User: The target is UPF0235 protein H2LOC_003170 from Methylocystaceae.

Target sequence: MAEPQAAWIAESDGVALWLRLTPKGGRDALEGVEQLSDGRSVVKARVRAAPEDGRANAALVELVAKALDTSKSAVSVVGGHTSRVKKLFIAGDAARIVKALAARLTPENH

Starting minibinder: SPLSPAERRAYEREATRLARESLILAYRMEREGATEAQDRRLDDLMNRVDDIADRLGVDFEEVYKEAKDLAERALERMDRQQ

Co-folded model of the target and the binder:
Amino acid sequence: MAEPQAAWIAESDGVALWLRLTPKGGRDALEGVEQLSDGRSVVKARVRAAPEDGRANAALVELVAKALDTSKSAVSVVGGHTSRVKKLFIAGDAARIVKALAARLTPENH
Amino acid sequence: SPLSPAERRAYEREATRLARESLILAYRMEREGATEAQDRRLDDLMNRVDDIADRLGVDFEEVYKEAKDLAERALERMDRQQ
Repeated sequence: MAEPQAAWIAESDGVALWLRLTPKGGRDALEGVEQLSDGRSVVKARVRAAPEDGRANAALVELVAKALDTSKSAVSVVGGHTSRVKKLFIAGDAARIVKALAARLTPENH
Repeated sequence: SPLSPAERRAYEREATRLARESLILAYRMEREGATEAQDRRLDDLMNRVDDIADRLGVDFEEVYKEAKDLAERALERMDRQQ
């Protein structure tokens, strides 16, 4: 089975994105890329919302959509619904989305 | 490595304690505004819970639900004494 080597991967009609979410984290924020102990890379995120009843997942979708200047309907949780490590799918122009993610979440160029 | 029954029970208790502590901290952060130190502490607590949940083979939300009732009872007692 293939494991993701990066926190996001371009696909034909969008981008797959892995995050580790801190619910009830005092604010809604994307905080950069971190590496998990098993070698996977994820985007660190926090939301104010509690985890139960899908509230943290909904807040995460809104946070990502806002950060990428895209609609909430383009962003969906596709894995990890009850885990802190989530997989999202972001529908749209994959090259544009990857560029936006890199610009916001990789500090290599300043 | 597989956990013995005693090791499993110890991890379950520790995960519940850490999740409860994280919920109480989050309650304070909501009332008082979060500091950077509180953000980092909450992250550390939640990461510790994740590590234990992985070792136990349970989802984070399961540990959170169990701890939530204990945290709410503790917070209610604090409020009633005011």

Advisor: Every structure and binding outcome here is predicted, not measured.

User: Binder M29, in helix 1, grazes target G25, and Y64, in helix 3, rests on target P51. Would you keep M29F/Y64S or drop it?

Advisor: Drop it; predicted binding suffers badly, and no reliable pose emerges. Removing the ring from P51 may hurt, but either mutation could be responsible.

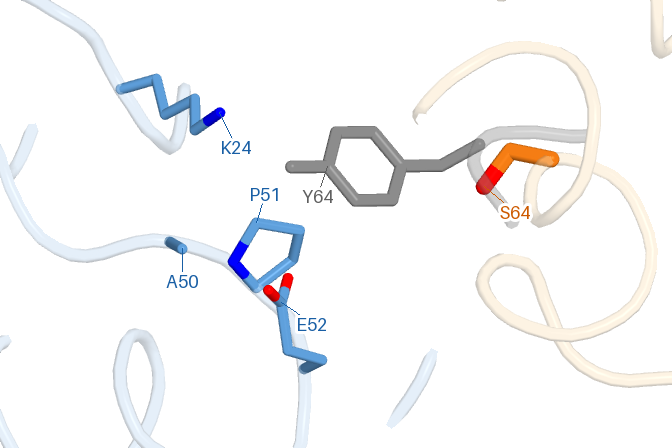
Y64S beside target K24, A50, P51 and E52, with the old side chain gray, the new one orange and target residues blue. Each close-up shows one of several predicted models, with close polar atoms joined by dashes; the text counts only contacts that most of the models share.

User: Binder D39, in helix 2, forms salt bridges with target R27 and R46. My colleague thinks D39E binds more poorly than the parent. Is that true?

Advisor: No, it is predicted to bind far more strongly and becomes the parent. E39 lies against both arginines and keeps the R27 bridge. Its extra length may improve the fit, but the contacts hardly explain so large a gain: it loses the R46 bridge and nears acidic target E31, while binder D43 loses a hydrogen bond to target T22.

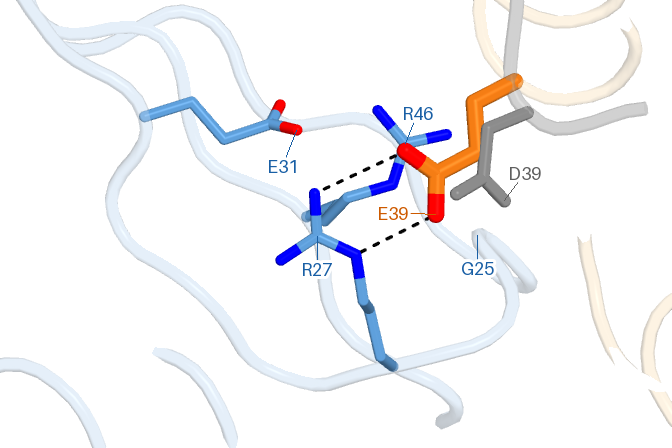
D39E with target G25, R27, E31 and R46.

User: Binder L23, in helix 1, brushes target K24. M46, in helix 2, contacts target T22, P23 and R84. Is L23W/M46D beneficial, detrimental or neutral?

Advisor: Strongly detrimental, as modelled. W23 reaches target K24, A50 and P51, and D46 pairs with K24, but the binder loses packing at T22 and contacts with T82. Charge may suit position 46 poorly, though the tryptophan could also be at fault.

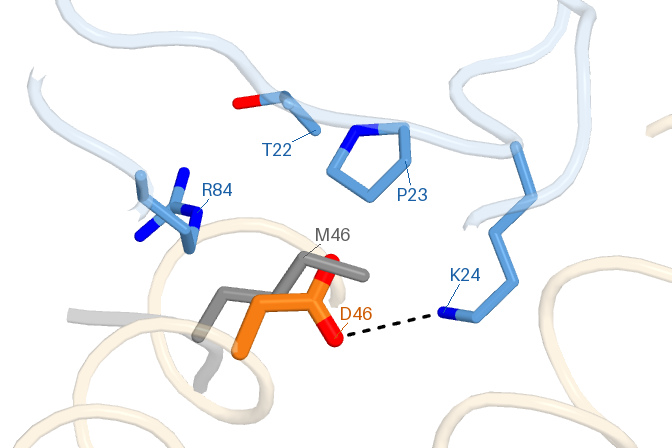
M46D with target T22, P23, K24 and R84.

User: Binder E61, in helix 3, leans on target P51 and T82. Keep E61L or drop it?

Advisor: Either way; predicted binding barely shifts, so the parent stays. Leucine touches the same residues and makes a backbone hydrogen bond with T82, suggesting that the charge is dispensable.

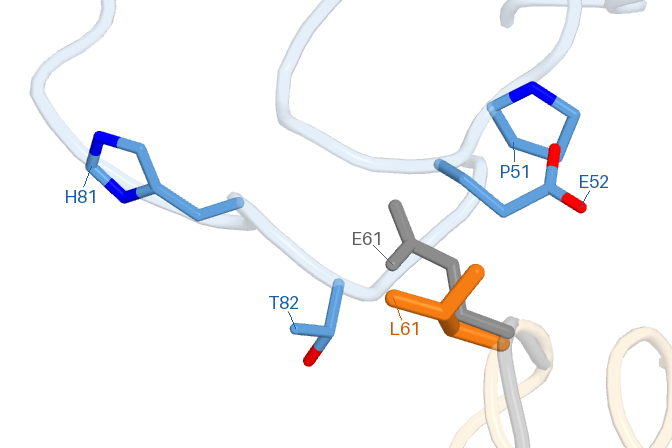
E61L with target P51, E52, H81 and T82.

User: Binder M46 sits against target T22, P23 and R84, and Y64 against target P51 and E52. Does M46L/Y64W weaken binding, as my colleague suspects?

Advisor: No, predicted binding is stronger, and this becomes the parent. L46 retains packing and a backbone hydrogen bond with R84. W64 spans target K24 and P51 and hydrogen-bonds to E52, while binder E30 loses its salt bridge to target R48. The broader ring may help, but neither mutation can be credited separately.

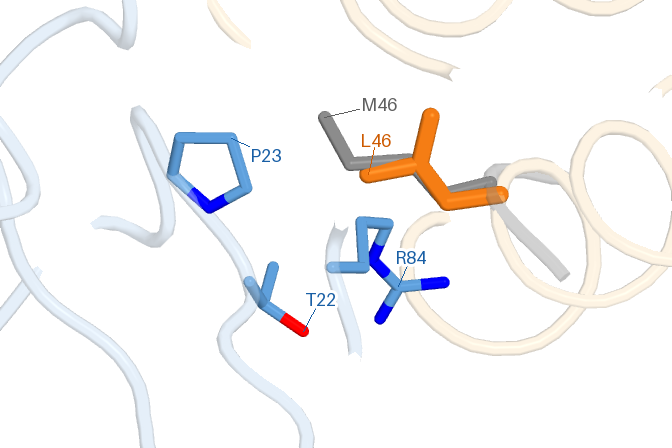
M46L with target T22, P23 and R84.

User: Binder E39 engages target R27 and R46, and F60, in helix 3, nestles against target P23 and R84. Choose a label for E39A/F60A.

Advisor: Highly detrimental in the prediction, with no convincing pose. The alanines remove both a charged partner and an aromatic surface, and either loss might be enough.

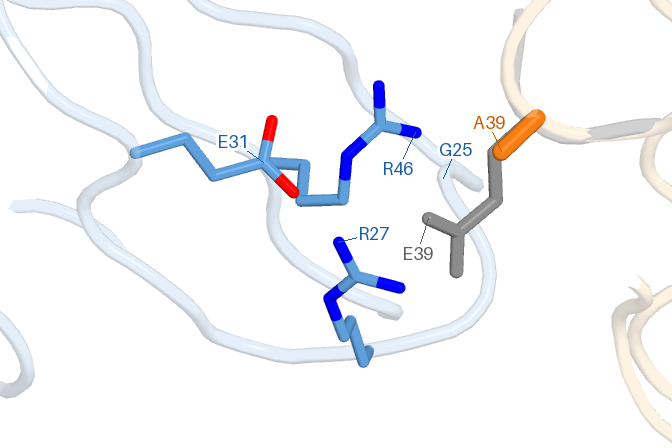
E39A with target G25, R27, E31 and R46.

User: Binder D43, in helix 2 near target E31, hydrogen-bonds to target T22 and forms salt bridges with K44 and R46. Would you keep D43W?

Advisor: Drop it; predicted binding falls sharply. Tryptophan lies against target R20 and K44, and binder E30 regains its bridge to R48, but this apparently cannot replace the aspartate's polar network.

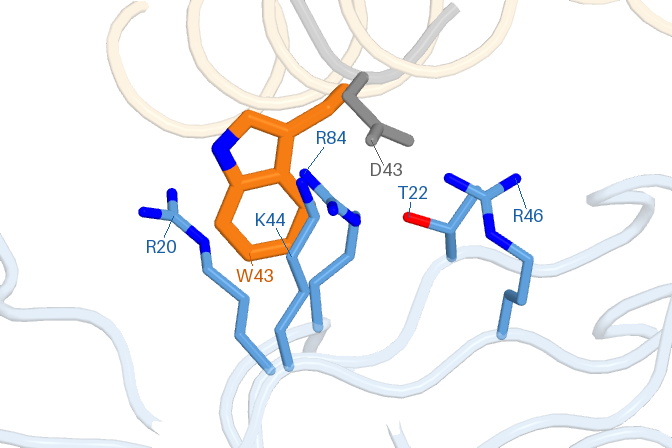
D43W with target R20, T22, K44, R46 and R84.

User: F60L changes the binder ring that touches target P23 and R84. My colleague expects poorer binding. Do you agree?

Advisor: Yes, predicted binding is much poorer, and no dependable pose remains. Leucine is also hydrophobic, so the site probably needs the size or flat face of a ring.

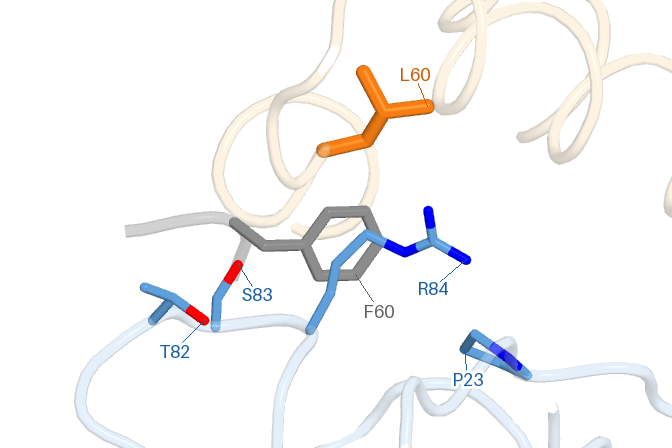
F60L with target P23, T82, S83 and R84.

User: D43R replaces the binder acid paired with target K44 and R46. Beneficial, detrimental or neutral?

Advisor: Very detrimental, by prediction. The binder shifts, R43 finds no lasting partner, and binder D59 and E61 lose bonds to target T82. The basic patch probably repels the arginine.

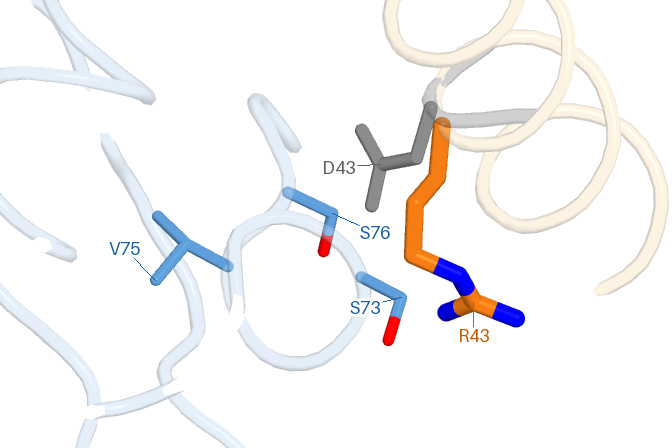
D43R with target S73, V75 and S76, with the parent overlaid on the variant's pose.

User: What about F60Y, which adds a hydroxyl to the ring against target P23 and R84? Keep or drop?

Advisor: Drop it; modelled binding suffers greatly. Y60 keeps both contacts, but neighboring binder E61 loses its packing on target P51 and its backbone bond with T82. The hydroxyl may be hard to accommodate, nudging helix 3.

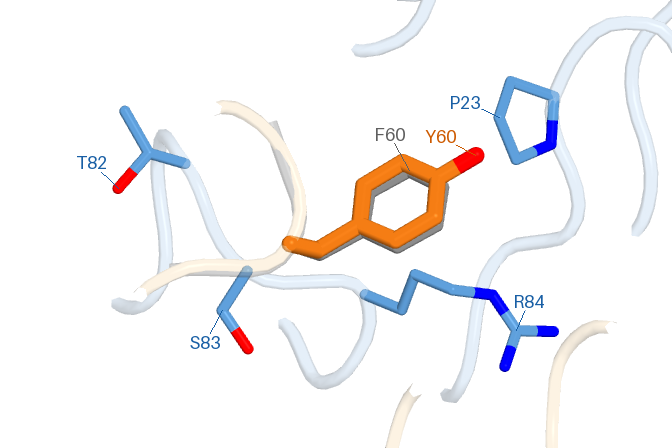
F60Y with target P23, T82, S83 and R84.

User: Binder D43 bonds with target T22, K44 and R46. Is my colleague right that D43A binds more poorly?

Advisor: Yes, far more poorly in the prediction. Alanine only skims target T22, R46 and R84, and new contacts elsewhere do not compensate. Since small, bulky and basic replacements all fare badly, the carboxylate itself seems essential.

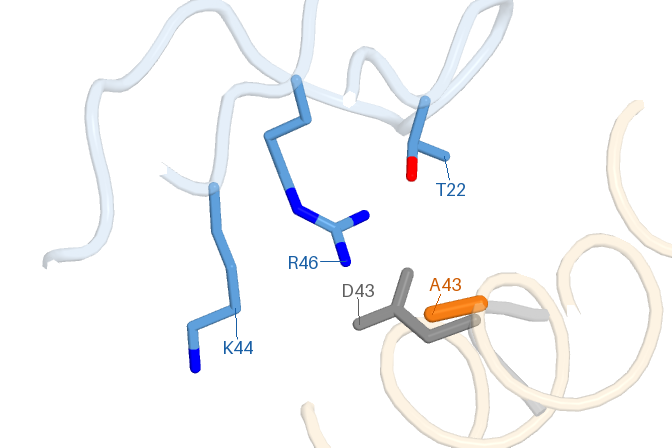
D43A with target T22, K44 and R46.

User: Binder L46 rests on target R84 and hydrogen-bonds to it through the backbone. Which label fits L46R?

Advisor: Detrimental; predicted binding drops steeply, leaving no trustworthy pose. Arginine would bring positive charge beside R84. Together with the M46D variant, this suggests a preference for nonpolar side chains here.

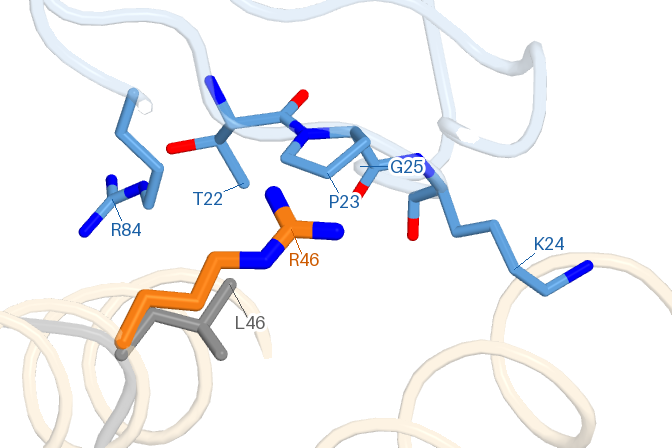
L46R with target T22, P23, K24, G25 and R84, overlaid on the parent's pose.

User: Binder D59, in the loop before helix 3, touches and hydrogen-bonds to target T82. Keep D59N or drop it?

Advisor: Either way; predicted binding is comparable, and the parent is retained. N59 still touches T82 without the hydrogen bond, and binder F60 gains contact with target P51. Neither that bond nor the charge appears critical.

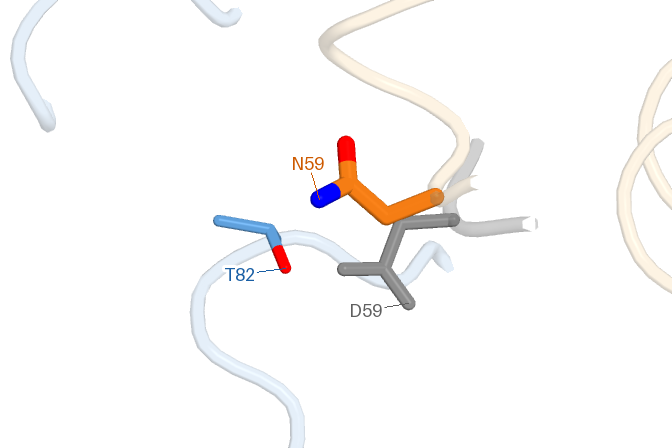
D59N with target T82.

User: Binder E30, in helix 1, has no stable partner in the parent, while F60 contacts target P23 and R84. Is E30K/F60D weaker, as my colleague believes?

Advisor: Yes, it is predicted to be far weaker, with no credible pose. Aspartate could in principle pair with R84, but it offers P23 little nonpolar surface. The contribution of E30K is unresolved.

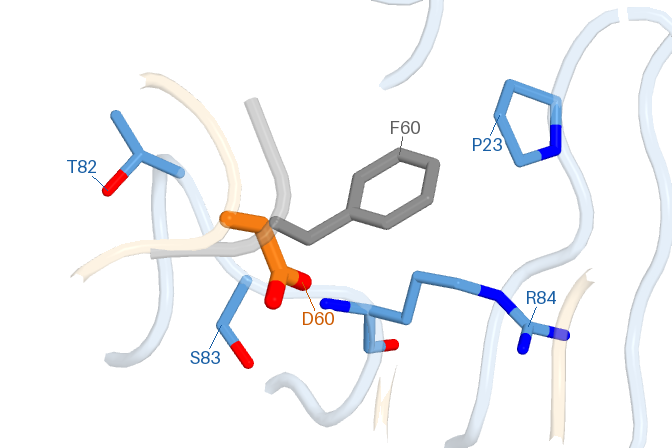
F60D with target P23, T82, S83 and R84, overlaid on the parent's pose.

User: In binder helix 2, E39 contacts target R27 and R46, and L42 sits on target T22. How would you label E39W/L42N?

Advisor: Severely detrimental, as computed. W39 touches R27 without a salt bridge, and N42 only grazes target T22 and K24. Lost charge pairing and lost nonpolar packing may both contribute.

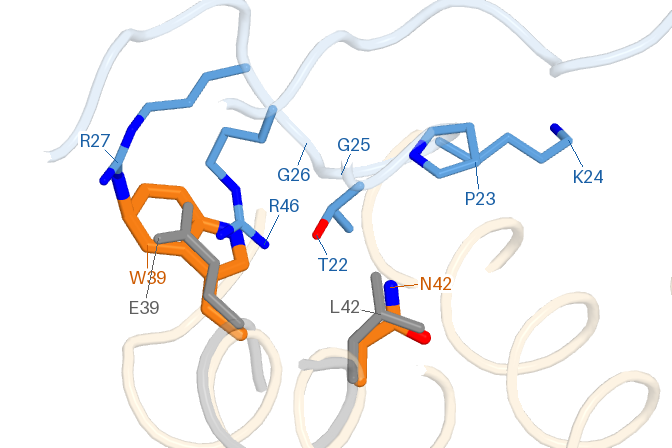
E39W/L42N with target T22, P23, K24, G25, G26, R27 and R46.

User: Binder N47, in helix 2, hydrogen-bonds to target R20 and R84, and F60 lies against P23 and R84. Would you keep N47M/F60W?

Advisor: Drop it; predicted binding suffers. M47 touches R20 but makes neither hydrogen bond. W60 keeps the ring's contacts and adds target P51, while binder L46 loses its backbone bond to R84, and D59 and E61 lose some packing. Missing polar bonds or crowding by the larger ring could explain the decline.

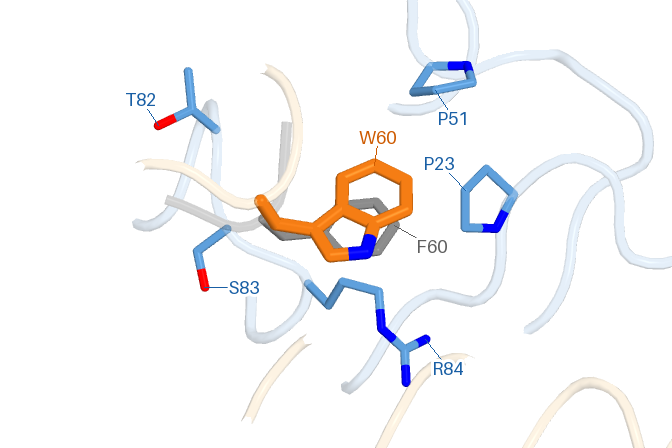
F60W with target P23, P51, T82, S83 and R84.

User: E30K/F60M changes the unpartnered binder E30 and the ring against target P23 and R84. My colleague expects weaker binding. Is that so?

Advisor: Yes, predicted binding is much weaker, and the pose cannot be placed reliably. Flexible methionine probably cannot stand in for a ring, as with leucine, although E30K may contribute.

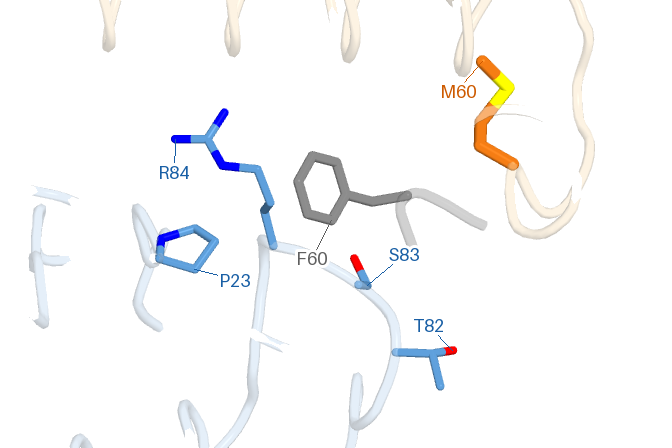
F60M with target P23, T82, S83 and R84, overlaid on the parent's pose.

User: Which design is best overall?

Advisor: D39E/M46L/Y64W, which has a confidently modelled interface and is predicted to bind far better than the starting design.

Final sequence: SPLSPAERRAYEREATRLARESLILAYRMEREGATEAQERRLDDLLNRVDDIADRLGVDFEEVWKEAKDLAERALERMDRQQ

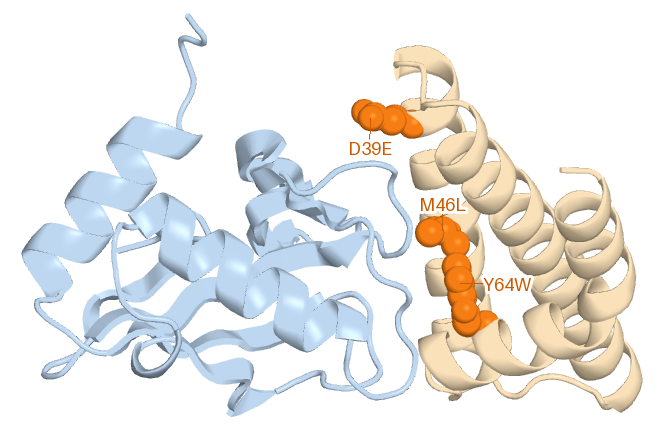
The final complex, with the target pale blue, the binder pale orange and side chains that differ from the start as orange spheres.

User: What does this target want from a binder?

Advisor: The predictions favor acids on binder helix 2 facing the target's basic residues: glutamate at 39 for R27, and aspartate at 43 for K44, R46 and T22. Binder N47 and D50 add polar bonds to target R20 and R84, while leucines at 42 and 46 pack against T22 and R84, respectively. Several of these roles rest on paired mutations, and D50 is untested.

On helix 3, the predictions favor phenylalanine at 60, against target P23 and R84. Every variant with a nonaromatic residue there lacks a reliable pose, and even tyrosine fares badly. Tryptophan at 64 covers target K24 and P51 and bonds to E52, though its apparent benefit comes together with M46L. Positions 59 and 61 tolerate asparagine and leucine, respectively.

The predictions argue against removing the acid at 43, placing arginine at 43 or 46, replacing F60, or trading polar bonds for bulk alone.